Reshaping a nanobody against Penicillium cytochrome b5

The surface this nanobody covers on cytochrome b5 from Penicillium is a patch of short helices and connecting loops, where aromatic and aliphatic side chains lie among glutamates and histidines. Every structure and every effect on binding described here is computed, not measured.

Target sequence: MYTLEEVQEHNKTDDVWIVLHNKVYDITRYLEDHPGGSAILFEVAGTDATEAFEETGHSDEARKELEKYHIGDLPTEGRSKLSTFSRSFSRTTNGFD

Starting nanobody: QVQLQESGGGLVQAGGSLRLSCAASGHTSSIKAMGWFRQAPGKEREFVGAIIWSRGYTSYADSVKDRFTISRDNAKNTVYLEMNNLKPEDTAVYYCAAGERLRLFGRIEDWFAYWGQGTQVTVSS

Here is the predicted structure of the unmutated complex.
Amino acid sequence: MYTLEEVQEHNKTDDVWIVLHNKVYDITRYLEDHPGGSAILFEVAGTDATEAFEETGHSDEARKELEKYHIGDLPTEGRSKLSTFSRSFSRTTNGFD
Amino acid sequence: QVQLQESGGGLVQAGGSLRLSCAASGHTSSIKAMGWFRQAPGKEREFVGAIIWSRGYTSYADSVKDRFTISRDNAKNTVYLEMNNLKPEDTAVYYCAAGERLRLFGRIEDWFAYWGQGTQVTVSS
Repeated sequence: MYTLEEVQEHNKTDDVWIVLHNKVYDITRYLEDHPGGSAILFEVAGTDATEAFEETGHSDEARKELEKYHIGDLPTEGRSKLSTFSRSFSRTTNGFD
Repeated sequence: QVQLQESGGGLVQAGGSLRLSCAASGHTSSIKAMGWFRQAPGKEREFVGAIIWSRGYTSYADSVKDRFTISRDNAKNTVYLEMNNLKPEDTAVYYCAAGERLRLFGRIEDWFAYWGQGTQVTVSS
């Protein structure tokens, strides 16, 4: 379990964490395997990237692959709140194509 | 529509340098990234490097890292590729590309919808 402040420390070229839907991902190894895509990920390194991630649309395959990099969650008190909807304690939909 | 025009290609000796330019015109306010790809005869087109238009972050293929530099001129809607320490294997047609939709994950090639005509770079030994 990680705090958002802890996630924010991981914004280096060789140490990158992001938050998606209150889950913490260490994507450092993803960047090693996909060097061409590193520029956009550095814009969101150490932040909650949920809005940016959903805005561009990602396949179910991409979402499943990302679970390899899941390392923990934000605590309930530290979870970011999204837009106008009531707070959901889990979002069971992960997006579909 | 976005139109891309490359320039600056040519013949250069191994170890030399060359600077490519790519000017964007048309609906350029929609551009989020520009980049360079190359295609040698008989090979598939490959990624060379890209720059994010908003904050100027860059990324490069491993084969050109530390030798090639991408920069931009915002006022001219132009991206540059400065190529140093050129090698015969850098010989290719170089294409400028522009993209409007930058996914966080997936193949970087999928960012790019607009392509230039290409400019030939030949590196002699």

Numbering is sequential along each chain and follows no antibody scheme. Substitutions are always in the nanobody, within its binding loops CDR1, CDR2 and CDR3. Each mutant is made from and compared with the baseline, the best design so far.

Q: The starting design has no reliable pose, so its contacts are unknown. What comes of S to A at position 54 and R to Q at 55 in CDR2, with F to L at 105 in CDR3?

A: Predicted binding is weaker, and the start remains the baseline. The mutant also lacks a dependable pose, so contacts offer no explanation.

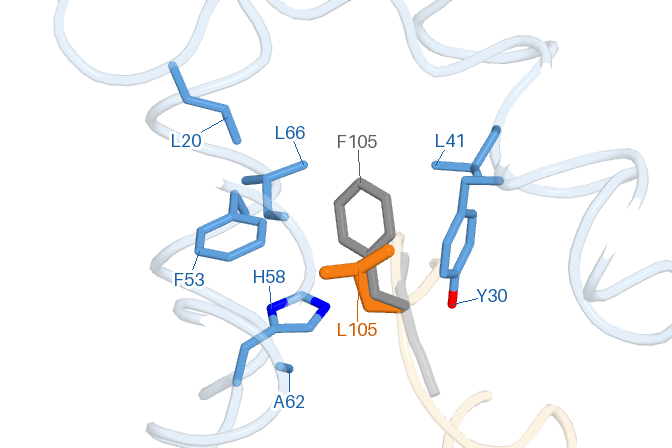
F to L at position 105, with the old side chain gray, the new one orange and target residues, including Y30, F53 and A62, blue. Each close-up shows one of several predicted models, with close polar atoms joined by dashes; only those that persist from model to model count as bonds in the text.

Q: With the old contacts still unknown, how does the nanobody take Y to I at position 57 in CDR2, plus L to Y at 102 and L to F at 104 in CDR3?

A: This mutant is disfavored by the calculation. With the extra aromatic rings in CDR3, it still finds no definite place on the target.

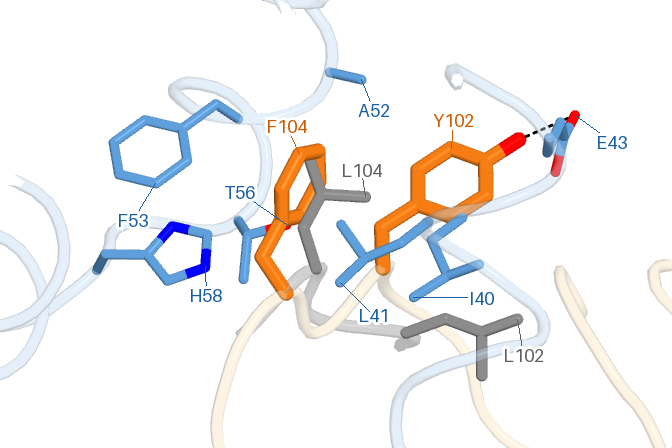
L to F at position 104 and L to Y at 102, near target I40, L41 and F53.

Q: What about I to A at position 52 alone, another CDR2 residue with no assignable partners?

A: The modelled interface improves, and this mutant becomes the baseline. A credible pose appears, with the nanobody's A52 against target A39 and E43. The isoleucine, which branches close to its backbone, may have kept CDR2 from settling on this helix.

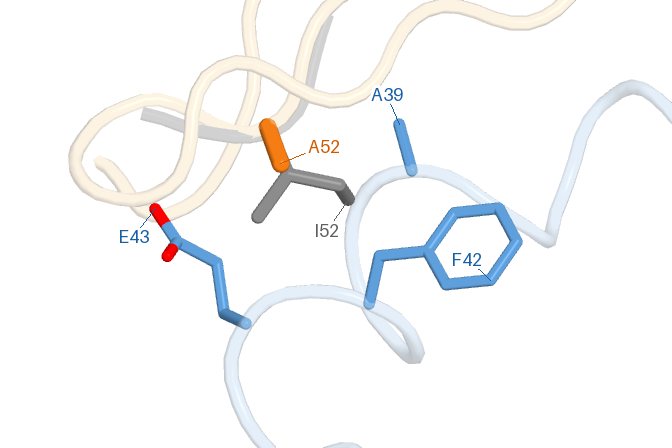
I to A at position 52 beside target A39, F42 and E43, with the old nanobody laid onto the new pose.

Q: Nanobody I51 grazes target A39, and R55 hydrogen-bonds to the backbone of target F42, E43 and A45. Nanobody L104 lies against target Y30, L41 and F53. What follows from I to M at position 51, R to Q at 55 and L to Y at 104?

A: The set is predicted to weaken binding and is dropped. The pose becomes uncertain. Glutamine may be unable to span the backbone oxygens that arginine reaches, though any of the substitutions could be responsible.

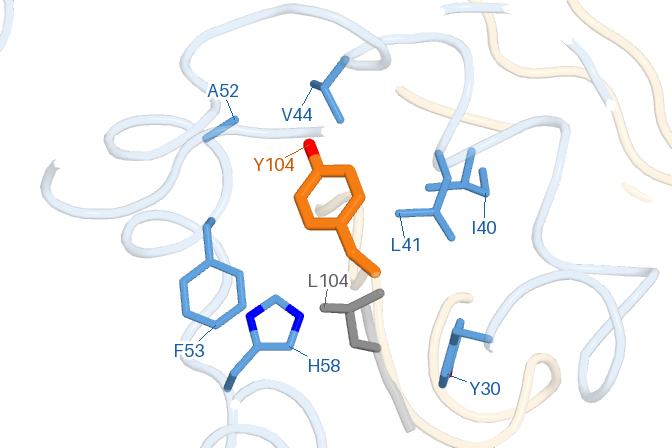
L to Y at position 104, among target Y30, L41, F53 and H58.

Q: Nanobody A50 and I51 only brush target A39, while F105 rests on target Y30, A62, E65, L66 and Y69. How do A to V at position 50, I to V at 51 and F to Y at 105 fare?

A: The modelled interface deteriorates, and the baseline stands. No trustworthy pose remains to show whether the valines or the added hydroxyl matter more.

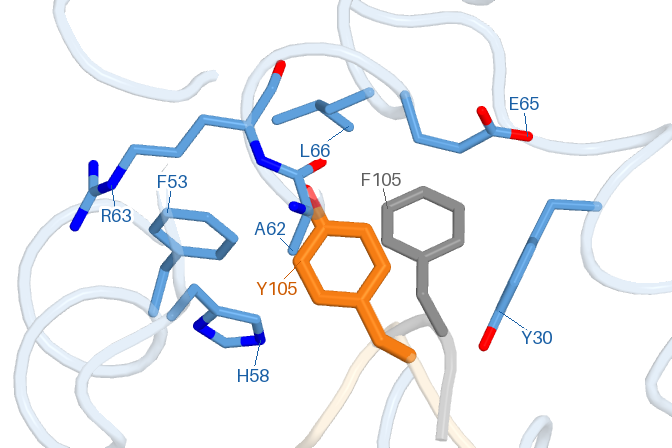
F to Y at position 105, laid onto the earlier pose near target Y30, A62 and L66.

Q: Nanobody A52 meets target A39 and E43, R101 skims target I40, E55 and T56, and L104 covers target Y30, L41 and F53. What is the effect of A to G at position 52, R to M at 101 and L to K at 104?

A: The combination is predicted to be tolerated, with no real change, so the baseline is kept. Nanobody G52 and K104 hardly reach the target, but M101 settles on target L41, V44, A52 and F53. Methionine may compensate by taking over part of the hydrophobic patch that leucine leaves.

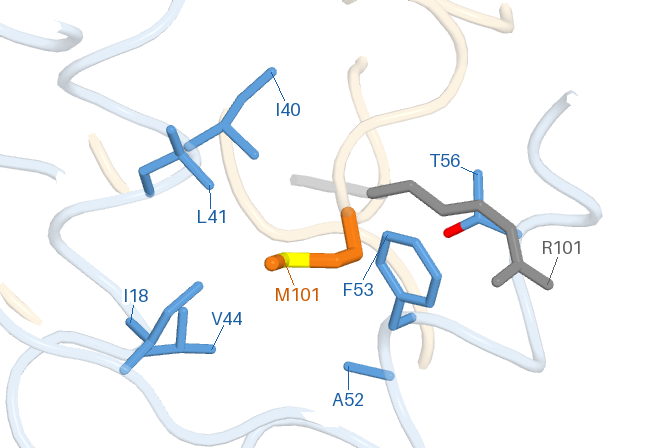
R to M at position 101 near target L41, V44, A52 and F53, with the old nanobody laid onto the new pose.

Q: In CDR1, K32 touches target I40 and A33 touches target A39 and I40, while CDR2's A52 meets target A39 and E43. What happens with K to I at position 32, A to L at 33 and A to I at 52?

A: Predicted binding is much weaker, and the pose is no longer clear. Restoring isoleucine at 52 undoes the earlier gain, which probably contributes, and leucine at 33 may crowd the same helix.

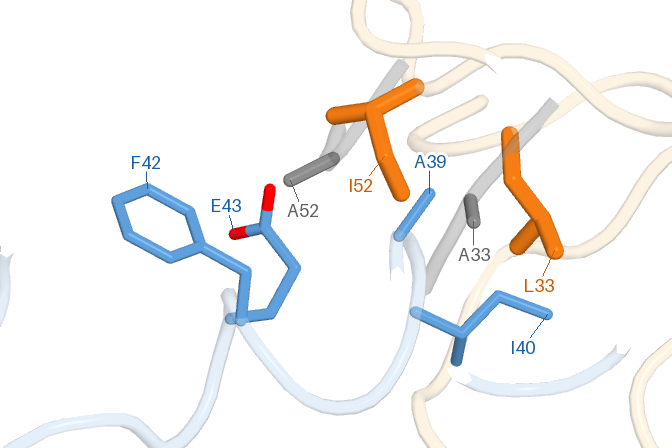
A to I at position 52 and A to L at 33, facing target A39, I40 and E43.

Q: Nanobody Y57 leans on target F42, L104 on the hydrophobic patch around target L41, and I108 on target G36. How does the calculation treat Y to F at position 57, L to N at 104 and I to F at 108?

A: They are strongly disfavored, leaving no convincing pose. Polar asparagine may suit the patch poorly with no methionine at 101 to compensate, but its share cannot be separated from the others.

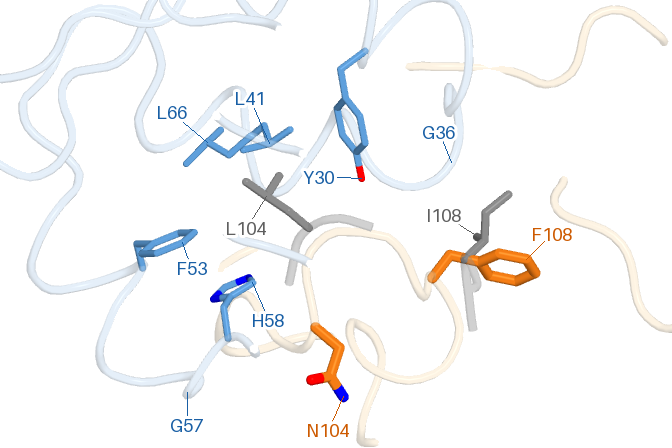
L to N at position 104 and I to F at 108, laid onto the earlier pose near target G36, L41 and F53.

Q: Nanobody K32 contacts target I40, L102 contacts target L41, A52 and F53, and F105 lies between target Y30 and the helix bearing A62. What do K to E at position 32, L to V at 102 and F to K at 105 do?

A: They are predicted to be very damaging, and the nanobody cannot be placed reliably. Shortening one hydrophobic side chain and replacing another with a charge plausibly costs CDR3 much of its nonpolar contact.

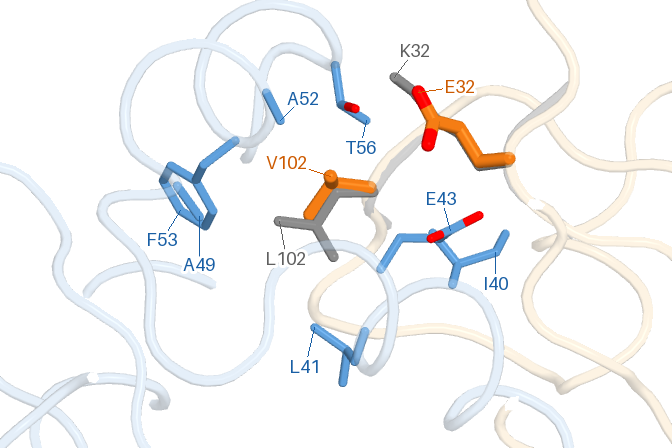
L to V at position 102 and K to E at 32, laid onto the earlier pose near target I40, L41 and F53.

Q: Nanobody A52 sits by target A39 and E43, F105 by target Y30 and the A62 helix, and W111 in CDR3 by target Y30, G37, I40 and L41. What results from A to Y at position 52, F to Y at 105 and W to Q at 111?

A: The modelled interface improves greatly, and all three enter the baseline. The pose shifts. Nanobody Y52 spreads over target A39, I40 and E43, so bulk itself is acceptable at 52. Nanobody Y105 hydrogen-bonds to target Y30 and nestles against H34, P35, F53 and A62, while the nanobody's Q111 has no lasting contact and its K32 and A33 lose their packing.

Removing tryptophan may let both tyrosines find a better fit. Tyrosine at 105 also appeared in a disfavored mutant, so the credit belongs to the combination.

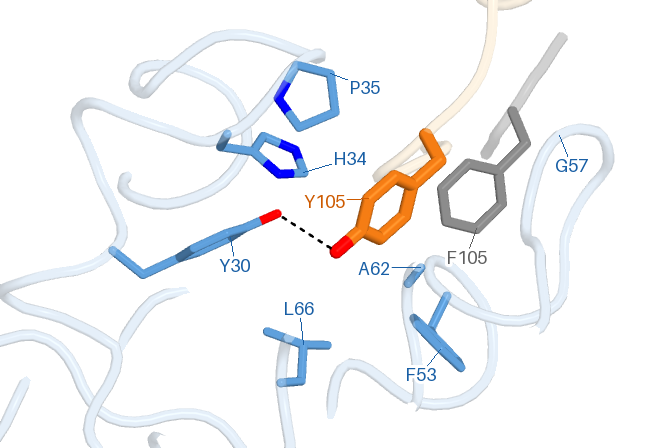
F to Y at position 105 among target Y30, H34, P35 and F53, with the old nanobody laid onto the new pose.

Q: Nanobody R55 still bonds to the target backbone, L102 now touches target I40 and E43, and Y105 bonds to target Y30. What about R to K at position 55, L to F at 102 and Y to W at 105?

A: This mutant is predicted to weaken binding sharply, and has no settled pose. Similar residues may not be interchangeable here: lysine has fewer hydrogen-bonding directions than arginine, and tryptophan is larger than tyrosine and lacks its hydroxyl.

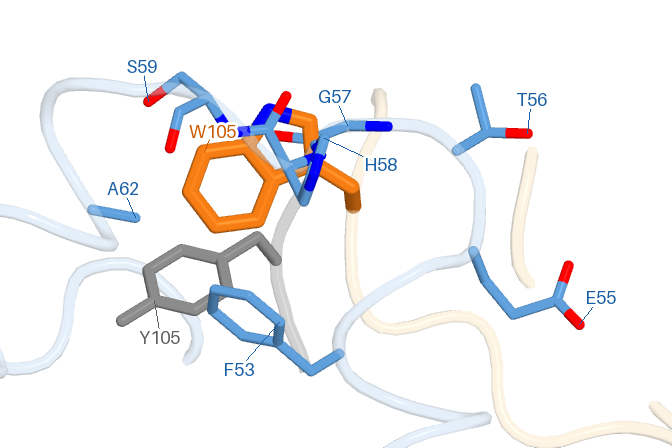
Y to W at position 105, laid onto the earlier pose near target F53, T56 and H58.

Q: In CDR2, S54 hydrogen-bonds through its backbone to target E43, and T58 just reaches target A39. How do S to N at position 54 and T to A at 58 turn out?

A: Predicted binding is about the same, and the baseline stays. Nanobody N54 keeps the backbone bond and A58 the faint contact, although R55 loses a bond to the backbone of target E43. Neither original side chain appears essential.

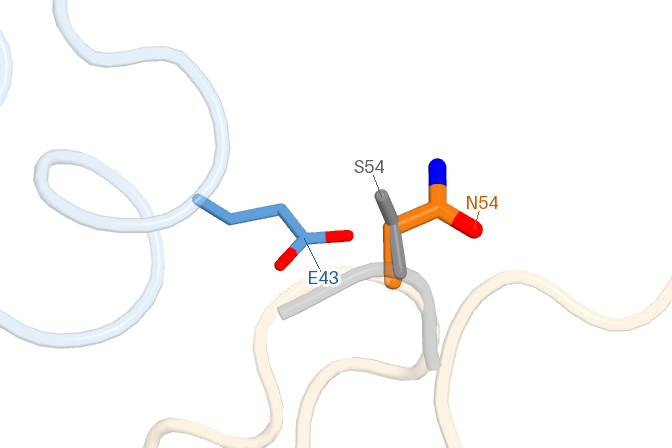
S to N at position 54, beside target E43.

Q: Nanobody S54 bonds to target E43, G56 lightly touches that glutamate, and Y105 fills the pocket by target Y30. What comes of S to A at position 54, G to L at 56 and Y to W at 105?

A: The modelled interface deteriorates severely, with no reliable pose. Tryptophan at 105 is again a suspect, though leucine could also strain a turn that needs glycine's flexibility.

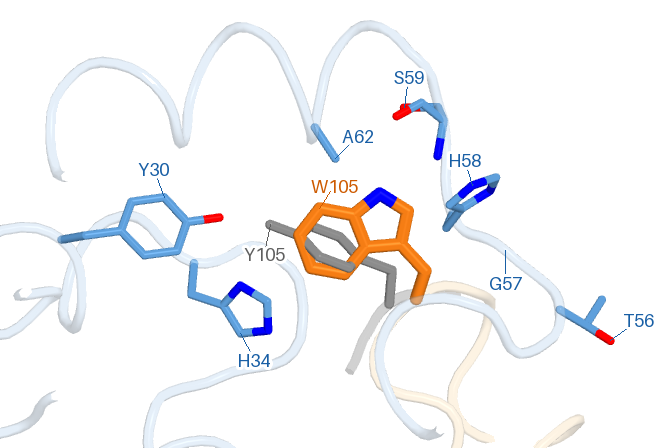
Y to W at position 105, laid onto the earlier pose near target Y30, H34 and H58.

Q: Nanobody Y52 covers target A39, I40 and E43, and Y105 touches target Y30, H34, P35, F53 and A62. What happens with Y to R at position 52 and Y to K at 105?

A: The pair is heavily disfavored by the calculation, and the pose becomes doubtful. Despite the target's glutamates, flexible positive side chains seem a poor replacement for rings that lie against nonpolar surface.

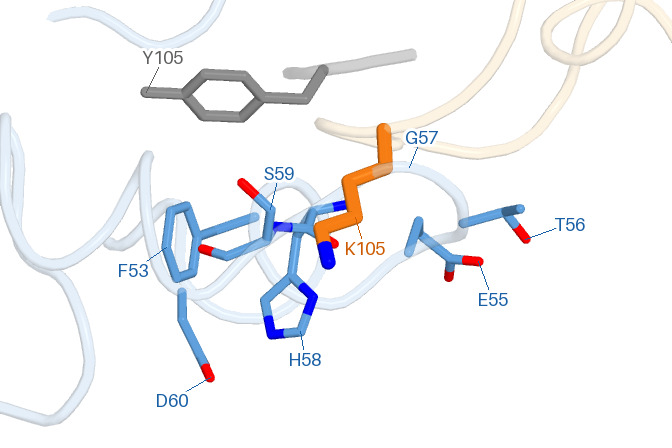
Y to K at position 105, laid onto the earlier pose near target F53, E55 and H58.

Q: Nanobody G56 borders target E43, R101 forms a salt bridge with target E55, and Y105 bonds to target Y30. How do G to D at position 56, R to Q at 101 and Y to F at 105 fare?

A: Predicted binding is far weaker, with no dependable pose. Each could contribute, since aspartate brings negative charge near a glutamate, glutamine cannot form a salt bridge, and phenylalanine has no hydroxyl to bond with.

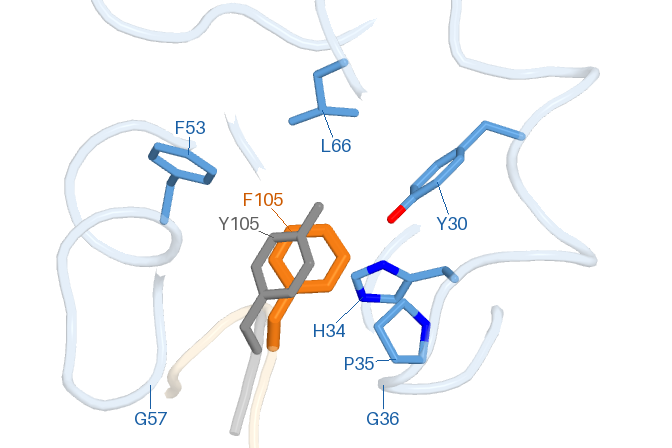
Y to F at position 105, laid onto the earlier pose near target Y30, H34 and P35.

Q: In CDR2, W53 makes only glancing contact with target E43, the partner of the nanobody's S54 backbone. What is the effect of W to L at position 53 and S to R at 54?

A: The pair is predicted to be advantageous and is carried forward. Nanobody L53 meets G95 and F96 in the target's tail. Nanobody R54 keeps the backbone bond, lies along target E43 and adds a bond to that residue's backbone. Its neighbor R55 trades bonds to the backbone of target E43 and A45 for one to N11. Arginine probably suits the exposed carbonyls at this helix end, though leucine may also help.

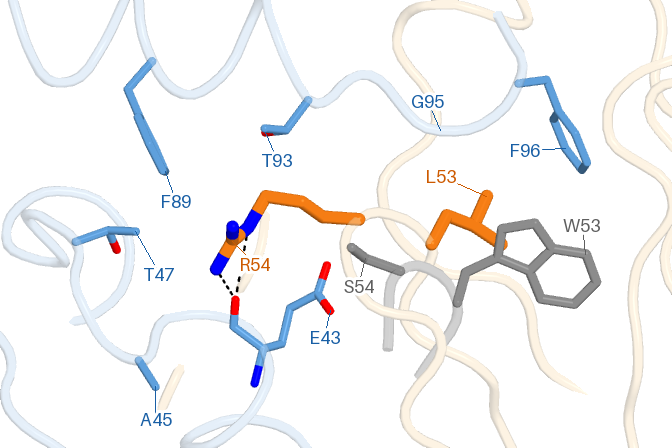
S to R at position 54 and W to L at 53, with target E43, A45, G95 and F96.

Q: In CDR1, I31 rests on target F96 and shares a backbone hydrogen bond with target G95. In CDR3, G106 and A113 have no steady partners. What follows from I to T at position 31, G to A at 106 and A to D at 113?

A: Predicted binding is stronger, making this the baseline. Nanobody T31 and D113 make no persistent contact, and A106 only brushes target G36 and T56. Elsewhere, nanobody R54 gains a bond to the backbone of target A45, L104 moves from target V44 to L41, and L102 leaves target I40. The new side chains' contacts do not explain the gain, which may come from small loop adjustments.

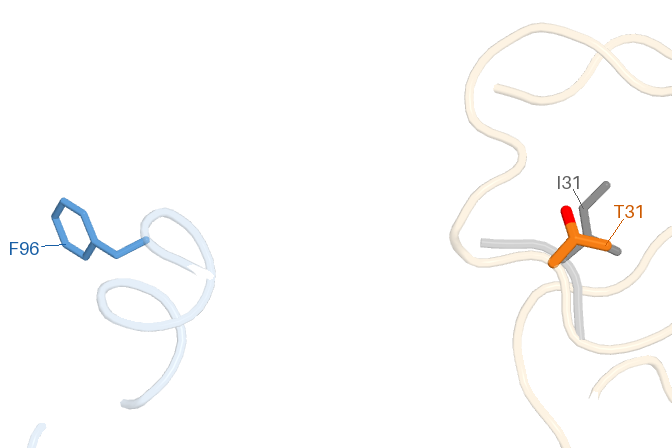
I to T at position 31, next to target F96.

Q: Nanobody Y105 bonds to target Y30 and is surrounded by target H34, P35, F53, T56, H58 and A62. What does Y to N at position 105 do alone?

A: It is predicted to be highly damaging. Asparagine still touches target P35, T56 and H58, with a backbone bond to T56, but loses Y30, H34, F53 and A62. This isolated substitution suggests that a polar group is not enough without the ring's reach and surface.

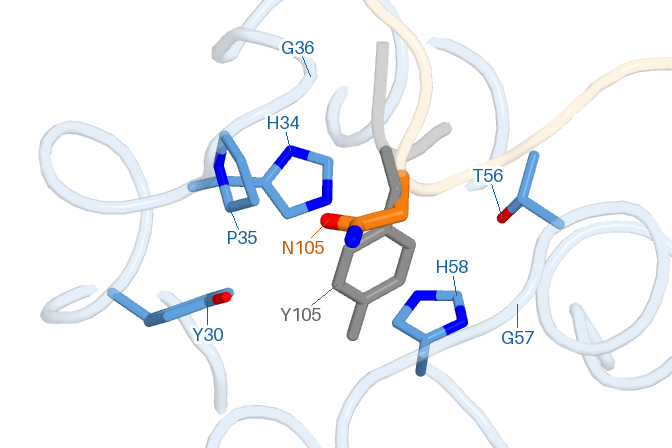
Y to N at position 105, among target Y30, H34, P35, T56 and H58.

Q: Nanobody R54 bonds to the backbone of target E43 and A45, while R107 in CDR3 skirts target P35 and G36. What about R to G at position 54 and R to S at 107?

A: The modelled interface deteriorates, and both are discarded. Nanobody G54 retains only its backbone bond to target E43, S107 has no stable contact, and R55 switches from target N11 back to A45. Losing the side-chain bonds at 54 is the likelier cause, though reduced positive charge may also matter.

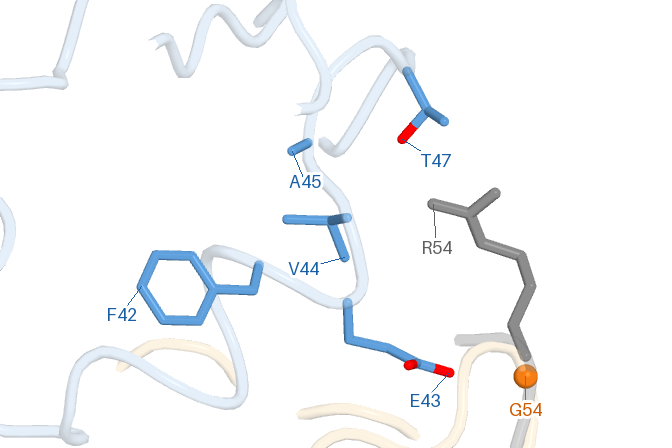
R to G at position 54, beside target F42, E43 and A45.

The best design overall is the baseline that gained T31, A106 and D113, and it also carries Y52, L53, R54, Y105 and Q111. Its predicted binding is far stronger than the start's, and its interface is modelled with confidence.

Final nanobody: QVQLQESGGGLVQAGGSLRLSCAASGHTSSTKAMGWFRQAPGKEREFVGAIYLRRGYTSYADSVKDRFTISRDNAKNTVYLEMNNLKPEDTAVYYCAAGERLRLYARIEDQFDYWGQGTQVTVSS

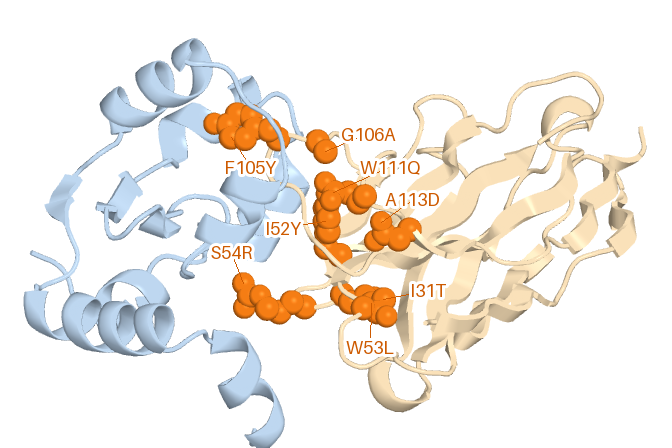
The whole final complex, with the target pale blue, the nanobody pale orange and side chains that differ from the start as orange spheres.

The predictions favor a binder that holds two neighboring parts of this target. On the helix from target A39 to V44, they favor tyrosines at nanobody positions 52 and 57 for packing, and arginines at 54 and 55 that bond to the backbone of target N11, F42, E43 and A45. In CDR3, the favored design pairs R101 with target E55, which the nanobody's R103 also touches, and sets a hydrophobic L104 on target I40, L41, A52 and F53. Tyrosine at 105 has the most direct support, with its ring among target H34, P35 and F53 and a hydrogen bond to target Y30.

The calculations disfavor isoleucine at 52 and asparagine at 105, each compared in isolation. On the less certain evidence of combined substitutions, they also disfavor tryptophan or lysine at 105, replacing glycine at 56, giving up the CDR2 arginines, and leaving the target's hydrophobic patch without a nonpolar partner.